# A nanobody against an anti-sigma factor antagonist

The target is an anti-sigma factor antagonist from Streptomycetaceae, possibly a single domain of the protein. Its site is largely helical, with hydrophobic side chains alongside polar and charged ones.

Target sequence: MGRGGDDSARPVEVAVRRSGGAMVLAVRGELDLDSFEPLRAALSEAVRQDASLVVVDMSQVTFCDSSTMNVLLRADADLGPGRLRIAAPSPFVARLFGLVGLQMVLPLRDTVEEALAGSEDLA

Starting nanobody: EVQLVESGGGLVKPGGSLRLSCAASGRTSRIIIMAWFRQAPGKEREFVSAINFGGITFYADSVKGRFTISRDNAKNSLYLQMNSLRAEDTAVYYCAATGYIADVRDRNTFAYWGQGTLVTVSS

Folding the sequences together gives this model.
Amino acid sequence: MGRGGDDSARPVEVAVRRSGGAMVLAVRGELDLDSFEPLRAALSEAVRQDASLVVVDMSQVTFCDSSTMNVLLRADADLGPGRLRIAAPSPFVARLFGLVGLQMVLPLRDTVEEALAGSEDLA
Amino acid sequence: EVQLVESGGGLVKPGGSLRLSCAASGRTSRIIIMAWFRQAPGKEREFVSAINFGGITFYADSVKGRFTISRDNAKNSLYLQMNSLRAEDTAVYYCAATGYIADVRDRNTFAYWGQGTLVTVSS
């Protein structure tokens, strides 16, 4: 079913790292209903670990649809206020977020460093 | 955990105007879409209008040009300005809200509902 003319399309990849007490999820690829599962799973694990701050680095994300935005909103609800931030969305992705007002719920920051700023150094 | 309370309904002559209000309280910071639905006697509850927190508005065809939806972020309030009212606008009007991106026309995607306010358009 997902067959197209470009069978070399890379799947979505999520790299997880720690930065102080925060988890940084670096995402690569196009996010939609058929591809968001690695991100959903990483966010679910962050929730299970009760992470004090989760930063989703979207600098290598080229598209994000409404189904993926709902994955982010669900993770935010599960983590609790102030524990999920979005870093480095492209101008195009940030515009998609703006169409639905996602930035009113989820903080957007220009860089991972800015998304990490003001985080408490939780041991 | 979100409570919605409608007000502003009443009796009005055809061609008249009413302004409906909906006050939201509780955990309102996670609401991303608010909407008005209505239900006439013996009919299914139907979509009237919605606004997402990006500011995009949606209207049923039957009310376009006559009704205007708006919101006041400071007061957590939703409004429906109804002009040029017709007998077929007679219904109980309901405020609805959801914290997820959804088809605004589908009442089943809304998690929170008010008790309704009656609008009667009659000579």

Every structure here, and every gain, loss or lack of change, is computed rather than measured. Residues are numbered sequentially along each chain, not by an antibody scheme.

In the starting design, our first lead, CDR1 reaches the target's Asp76, Ala77 and Leu102. CDR2 meets target Leu99, Val100 and Met104, while CDR3 lies against target Ser66, Met69, Asn70, Leu73, Arg74 and Val100.

## Around the three binding loops

Q: What happens with p.Arg30Lys + p.Gly54Thr, in the nanobody's CDR1 and CDR2?

A: The result is a large predicted loss. In the current lead, Arg30 forms a salt bridge with target Asp76 and rests against Ala77, while Gly54 skims the target from Gly98 to Gly101. The candidate cannot be placed reliably, so its contacts are unknown. Lysine keeps the charge with less reach, and threonine adds bulk close to the target; either could be responsible.

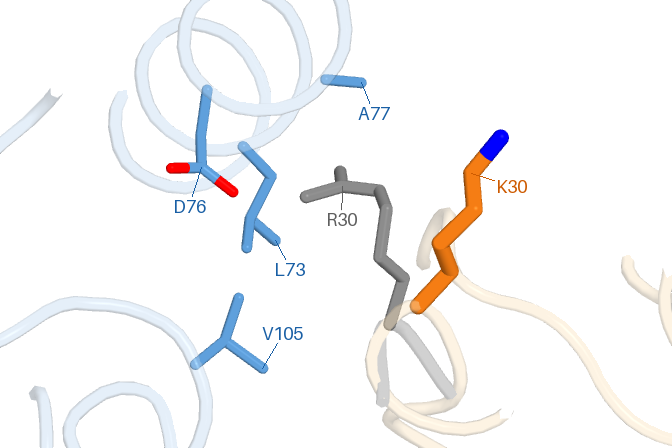
The p.Arg30Lys edit, laid onto the earlier design's pose, with the old side chain gray, the new one orange, and target Leu73, Asp76, Ala77 and Val105 blue. Here and below, any dashes link polar atoms that lie close in one sampled model; the text goes by what most predictions agree on, which may be fewer bonds.

Q: How does p.Ala111Gly, which removes a methyl group in CDR3, fare?

A: It is predicted to be tolerated, and the current lead stays. Neither residue keeps a stable contact with the target. Elsewhere, binder Ile32 trades target Leu102 for Leu73, with no evident net effect.

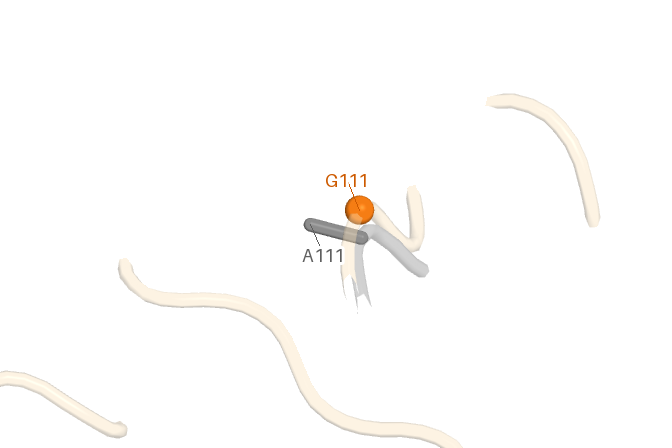
The p.Ala111Gly edit, with no target residue near enough to draw.

Q: What does an aromatic ring in CDR1 do, as in p.Arg30Phe?

A: This candidate comes out behind in the prediction. Phenylalanine cannot reproduce arginine's salt bridge to target Asp76, which may be the cost here. With the candidate's placement uncertain, we cannot say what the ring touches.

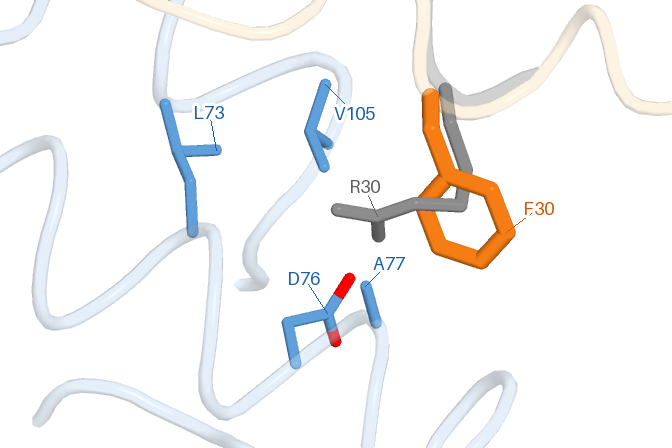
The p.Arg30Phe edit beside target Leu73, Asp76, Ala77 and Val105.

Q: What about p.Phe53Leu + p.Ala111Gly, spanning CDR2 and CDR3?

A: The pair brings a large predicted gain and becomes the current lead. Phe53 touched target Met104; Leu53 keeps that contact and also meets Gly101 in a target loop. Position 111 still has no lasting contact, and binder Ile32 again moves from target Leu102 to Leu73. Since p.Ala111Gly alone makes little difference, the comparison points to leucine, whose smaller side chain may fit this surface better than a flat ring.

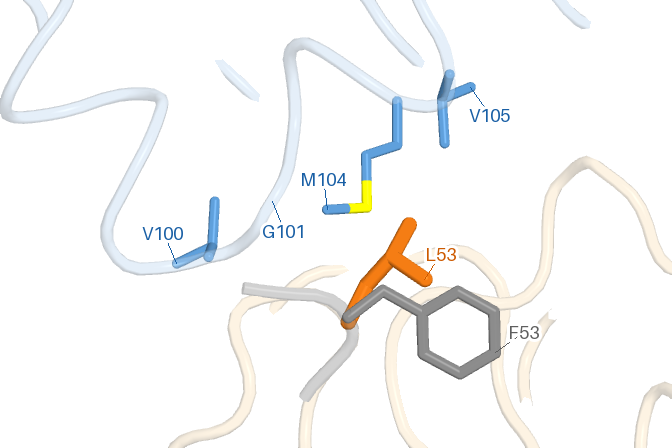
The p.Phe53Leu edit with target Val100, Gly101, Met104 and Val105.

## CDR3 and the helix around target Leu73

Q: What follows from adding a large side chain to CDR3 with p.Gly99Tyr?

A: The edit is predicted to be advantageous and joins the current lead. Both glycine and tyrosine only graze target Leu73, so contacts do not explain the gain. Replacing a flexible glycine might steady the loop.

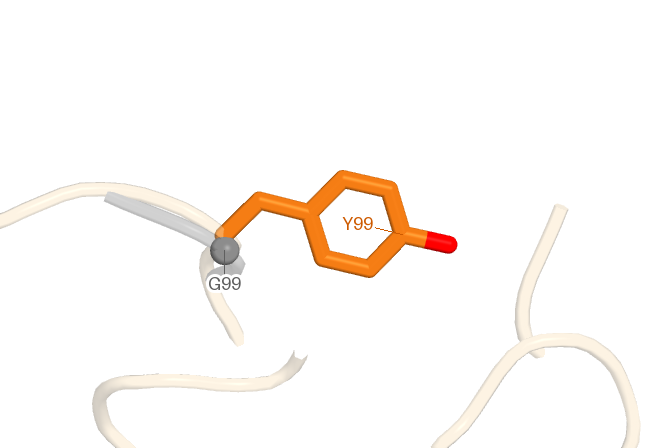
The p.Gly99Tyr edit, with no target residue within drawing distance.

Q: Next door, how does p.Tyr100Asp turn out?

A: It falls far behind in the prediction. Binder Tyr100 lies across target Asn70, Leu73 and Arg74, whereas aspartate merely brushes Asn70. An acid might seem a natural partner for Arg74, but no salt bridge appears. The likely cost is the loss of a broad ring covering the helix.

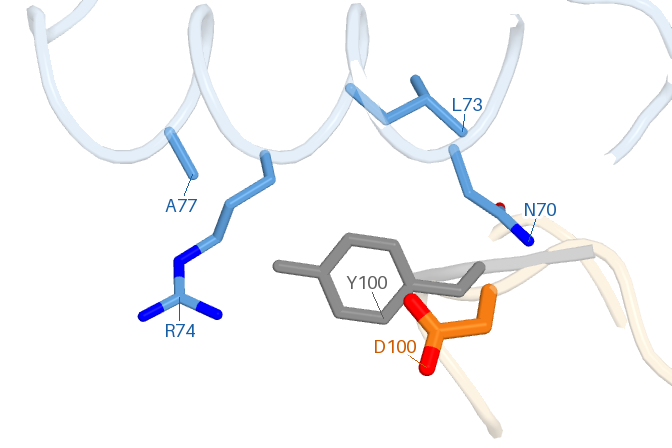
The p.Tyr100Asp edit facing target Asn70, Leu73, Arg74 and Ala77.

## The surface around target Leu99 and Val100

Q: What does one extra methyl group in CDR2 do, through p.Gly54Ala?

A: It causes a predicted loss. In the current lead, the backbone of Gly54 hydrogen-bonds to the backbone of target Val100. Alanine exchanges that bond for simple packing, and binder Ile56 loses its contact with target Leu99. The methyl probably disturbs the close approach of the two chains.

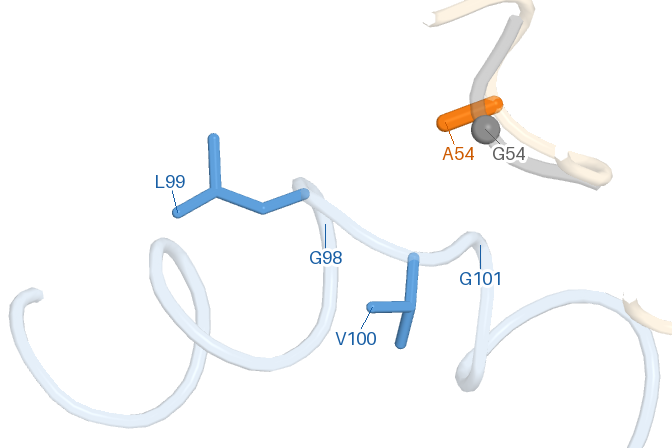
The p.Gly54Ala edit alongside target Gly98, Leu99, Val100 and Gly101.

Q: Suppose one CDR1 side chain shrinks and another grows: what comes of p.Arg30Val + p.Ile32Phe?

A: The combination is predicted to be severely damaging. Arg30, which in the current lead rests on target Ala77 and Val105 without its earlier salt bridge, gives way to a valine with no persistent contact. Phe32 keeps isoleucine's contact with target Leu73 and adds Val100, Leu102 and Val105, but binder Leu53 loses target Gly101. The ring may displace CDR2, or valine may be too short; the edits cannot be separated. More contacts at one position need not mean a better interface.

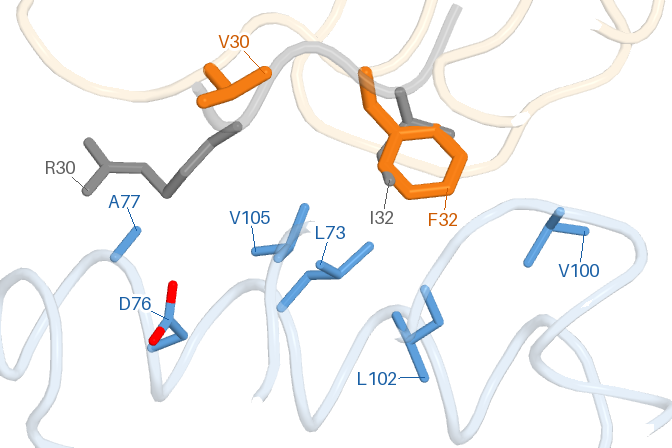
The p.Arg30Val + p.Ile32Phe edits among target Leu73, Asp76, Ala77, Val100, Leu102 and Val105.

Q: How do two conservative edits, p.Asn52Thr + p.Tyr100Phe in CDR2 and CDR3, compare with the current lead?

A: They come out behind in the prediction. Like asparagine, Thr52 hydrogen-bonds to the backbone of target Leu99 and touches Val100. Like tyrosine, binder Phe100 covers target Asn70, Leu73 and Arg74. These unchanged contacts leave the loss unexplained, and neither edit can be singled out.

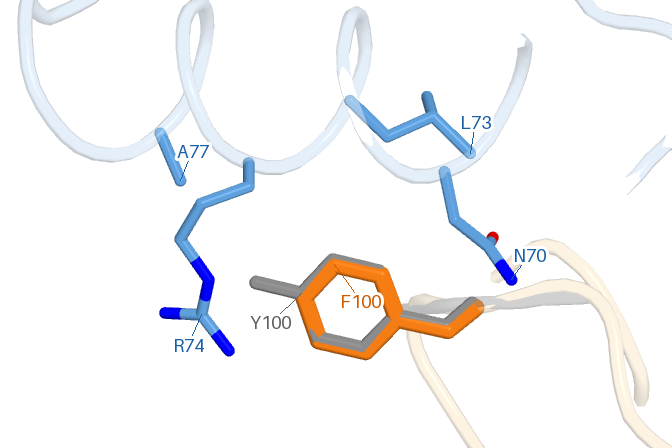
The p.Tyr100Phe edit against target Asn70, Leu73, Arg74 and Ala77.

Q: What is the effect of adding a hydroxyl in CDR2 with p.Phe58Tyr?

A: The prediction is essentially unchanged, and Phe58 stays. Neither ring makes sustained contact with the target, so the hydroxyl presumably has little to add or disturb.

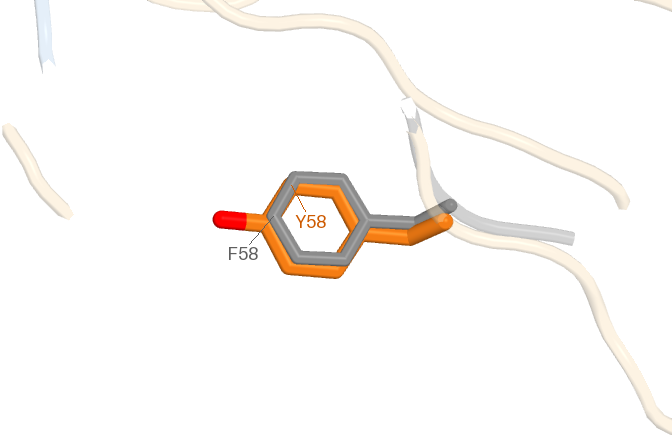
The p.Phe58Tyr edit, with no target residue close enough to show.

Q: What if the amide at binder position 52 sits one carbon farther out, as in p.Asn52Gln?

A: That is predicted to be damaging. Asn52 hydrogen-bonds to the backbone of target Leu99 and nestles against Val100, while glutamine makes only glancing contact with either. Hydrogen bonds depend on distance and direction, and the longer side chain apparently misplaces the same chemical group.

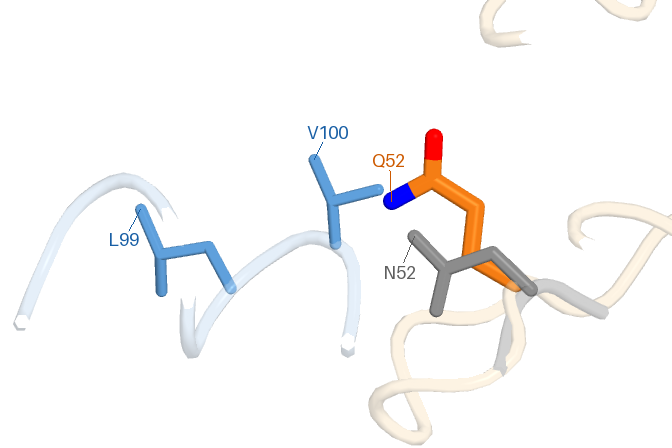
The p.Asn52Gln edit near target Leu99 and Val100.

Q: How does CDR2 respond to a polar replacement, p.Ile56Gln?

A: The candidate finishes about level in the prediction, so Ile56 remains. Isoleucine leans on target Leu99, whereas glutamine just skirts Leu99 and Val100. This hydrophobic contact seems to contribute little that glutamine cannot make up.

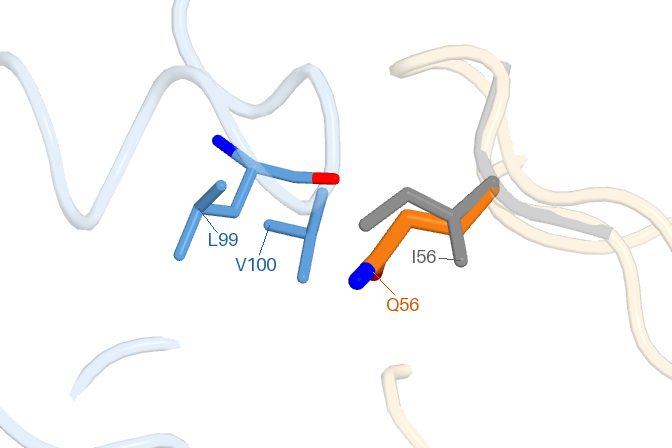
The p.Ile56Gln edit next to target Leu99 and Val100.

## The loops near target Leu73 and Ala77

Q: Back in CDR3, what does exchanging a ring for an amide do in p.Tyr99Gln?

A: It is predicted to be tolerated, though it is not carried forward. Glutamine, like tyrosine, only grazes target Leu73. Whatever this position contributes does not appear to require an aromatic ring.

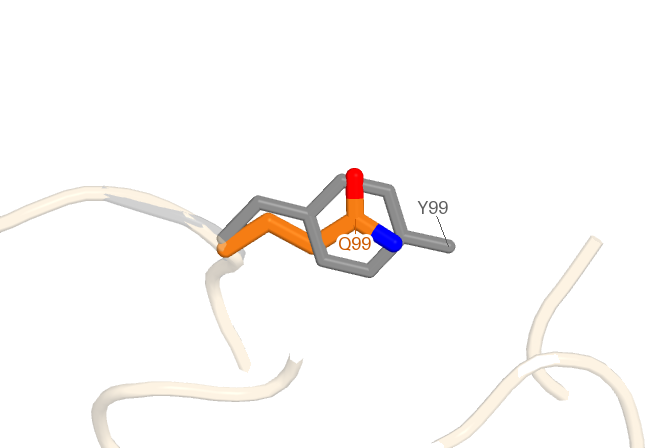
The p.Tyr99Gln edit, with no target residue in drawing range.

Q: And a larger ring at the same position, p.Tyr99Trp?

A: There is no clear predicted gain or loss, and the current lead keeps Tyr99. Where tyrosine brushes target Leu73, tryptophan reaches Ala77. Binder Arg30 also gains contact with target Asp76, including a hydrogen bond to its backbone. These additions bring no evident net benefit, and the contacts do not show why.

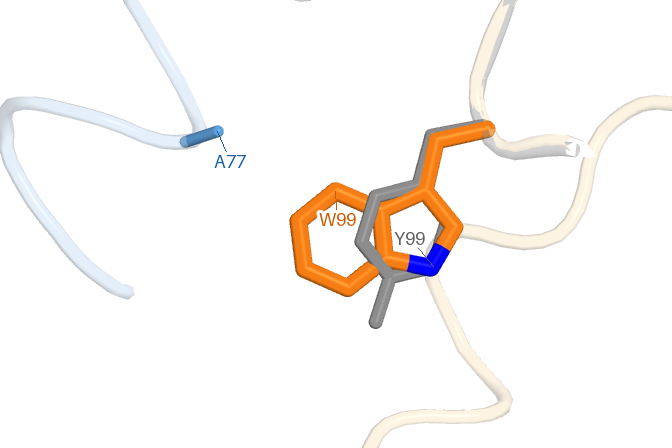
The p.Tyr99Trp edit with target Ala77.

Q: What does p.Arg30Phe do in CDR1 of the current lead?

A: Here it comes out ahead in the prediction and is carried forward. Arginine's contacts with target Ala77 and Val105 give way to a ring against Met104, and methionine is a good partner for aromatic groups. The same edit is damaging in the starting design, where Arg30 has a salt bridge to lose. With that bridge already absent and the other loops altered, hydrophobic packing may be the better use of this position.

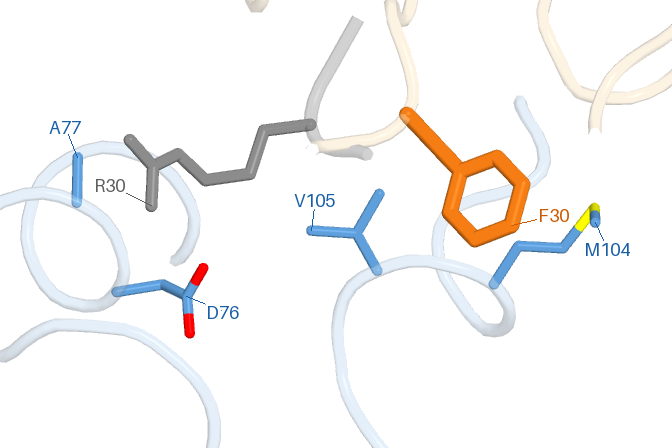
The p.Arg30Phe edit with target Asp76, Ala77, Met104 and Val105.

Q: How does a branched aliphatic side chain fare in CDR3, with p.Tyr99Ile?

A: It gives a predicted loss, so Tyr99 stays. Both residues make only marginal contact with target Leu73, which offers no explanation. Unlike tyrosine, glutamine and tryptophan, isoleucine branches right beside the backbone, and that may suit the loop's shape less well.

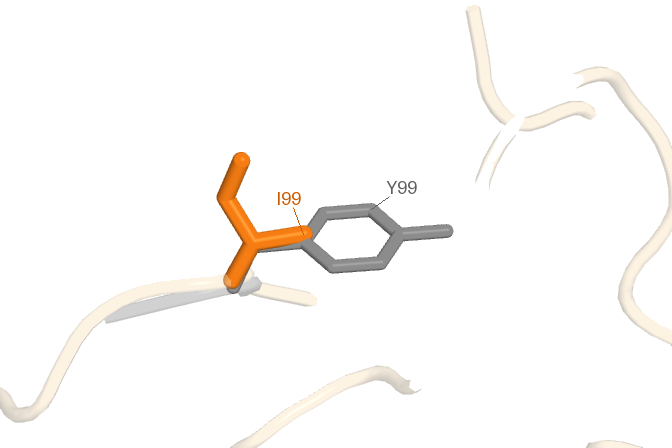
The p.Tyr99Ile edit, with no target residue near enough to appear.

## CDR2 and the target backbone

Q: What results from p.Asn52Val + p.Gly54Ser, which removes one polar side chain and adds another?

A: The predicted loss is large, and the current lead stands. Val52 still touches target Val100 but cannot make asparagine's hydrogen bond to the Leu99 backbone. Ser54 bonds to that backbone instead, keeps glycine's backbone bond to target Val100 and also presses against that residue. Meanwhile, binder Leu53 loses target Gly101, and binder Phe30 gains target Val105. Moving the hydrogen bond may seat the loop less favorably, although neither edit is tested alone.

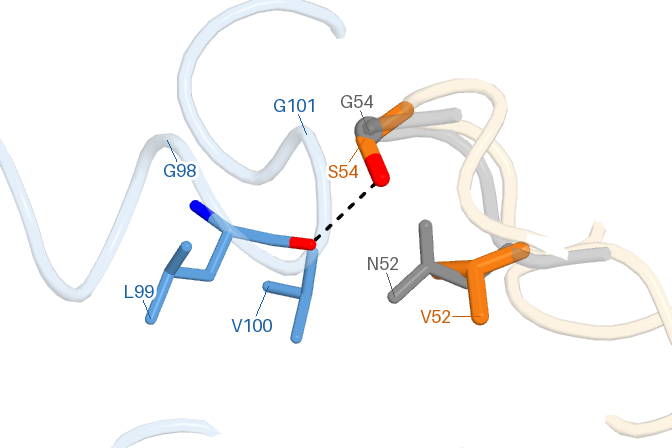
The p.Asn52Val + p.Gly54Ser edits beside target Gly98, Leu99, Val100 and Gly101.

## The whole interface

The best design overall carries p.Arg30Phe + p.Phe53Leu + p.Gly99Tyr + p.Ala111Gly. It comes out far ahead of the start in the prediction, and its interface is modelled with confidence.

Final nanobody: EVQLVESGGGLVKPGGSLRLSCAASGRTSFIIIMAWFRQAPGKEREFVSAINLGGITFYADSVKGRFTISRDNAKNSLYLQMNSLRAEDTAVYYCAATYYIADVRDRNTFGYWGQGTLVTVSS

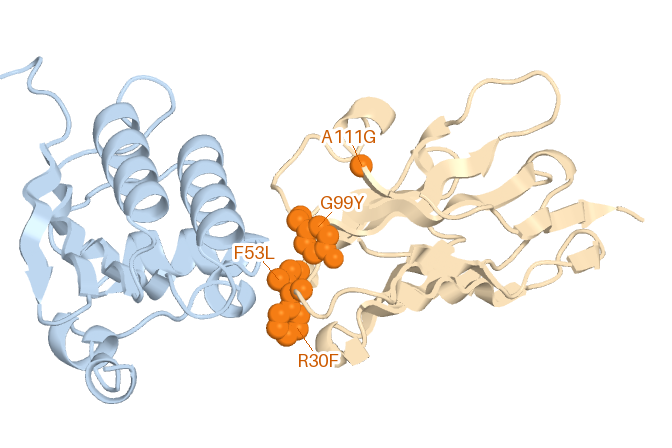
The final complex, with the target pale blue, the binder pale orange, and side chains that differ from the start as orange spheres.

In CDR3, the predictions favor broad coverage of the target helix. Binder Tyr100 spreads its ring over target Asn70, Leu73 and Arg74. Binder Ile101, never varied, sits against target Ser66, Met69 and Val100 and hydrogen-bonds to Asn70 through its own backbone. Binder position 99 does about equally well with tyrosine, glutamine or tryptophan, perhaps by supporting the loop.

In CDR2, they favor a close fit: Asn52 for its bond to the target's Leu99 backbone, Leu53 against target Gly101 and Met104, and Gly54 for its backbone bond to target Val100. In CDR1, Ile32 meets target Leu73, and Phe30 joins Leu53 and framework Asn73 around target Met104. That phenylalanine is favored only in the later background, where arginine no longer forms a salt bridge. Binder positions 56, 58 and 111 tolerate the replacements tried.

On the binder, the predictions argue against aspartate at 100, isoleucine at 99, a longer amide at 52 and even a methyl at 54, as well as Val30 paired with Phe32. Overall, they favor hydrophobic side chains sized to this surface and well-placed hydrogen bonds to the target's backbone over simply adding contacts.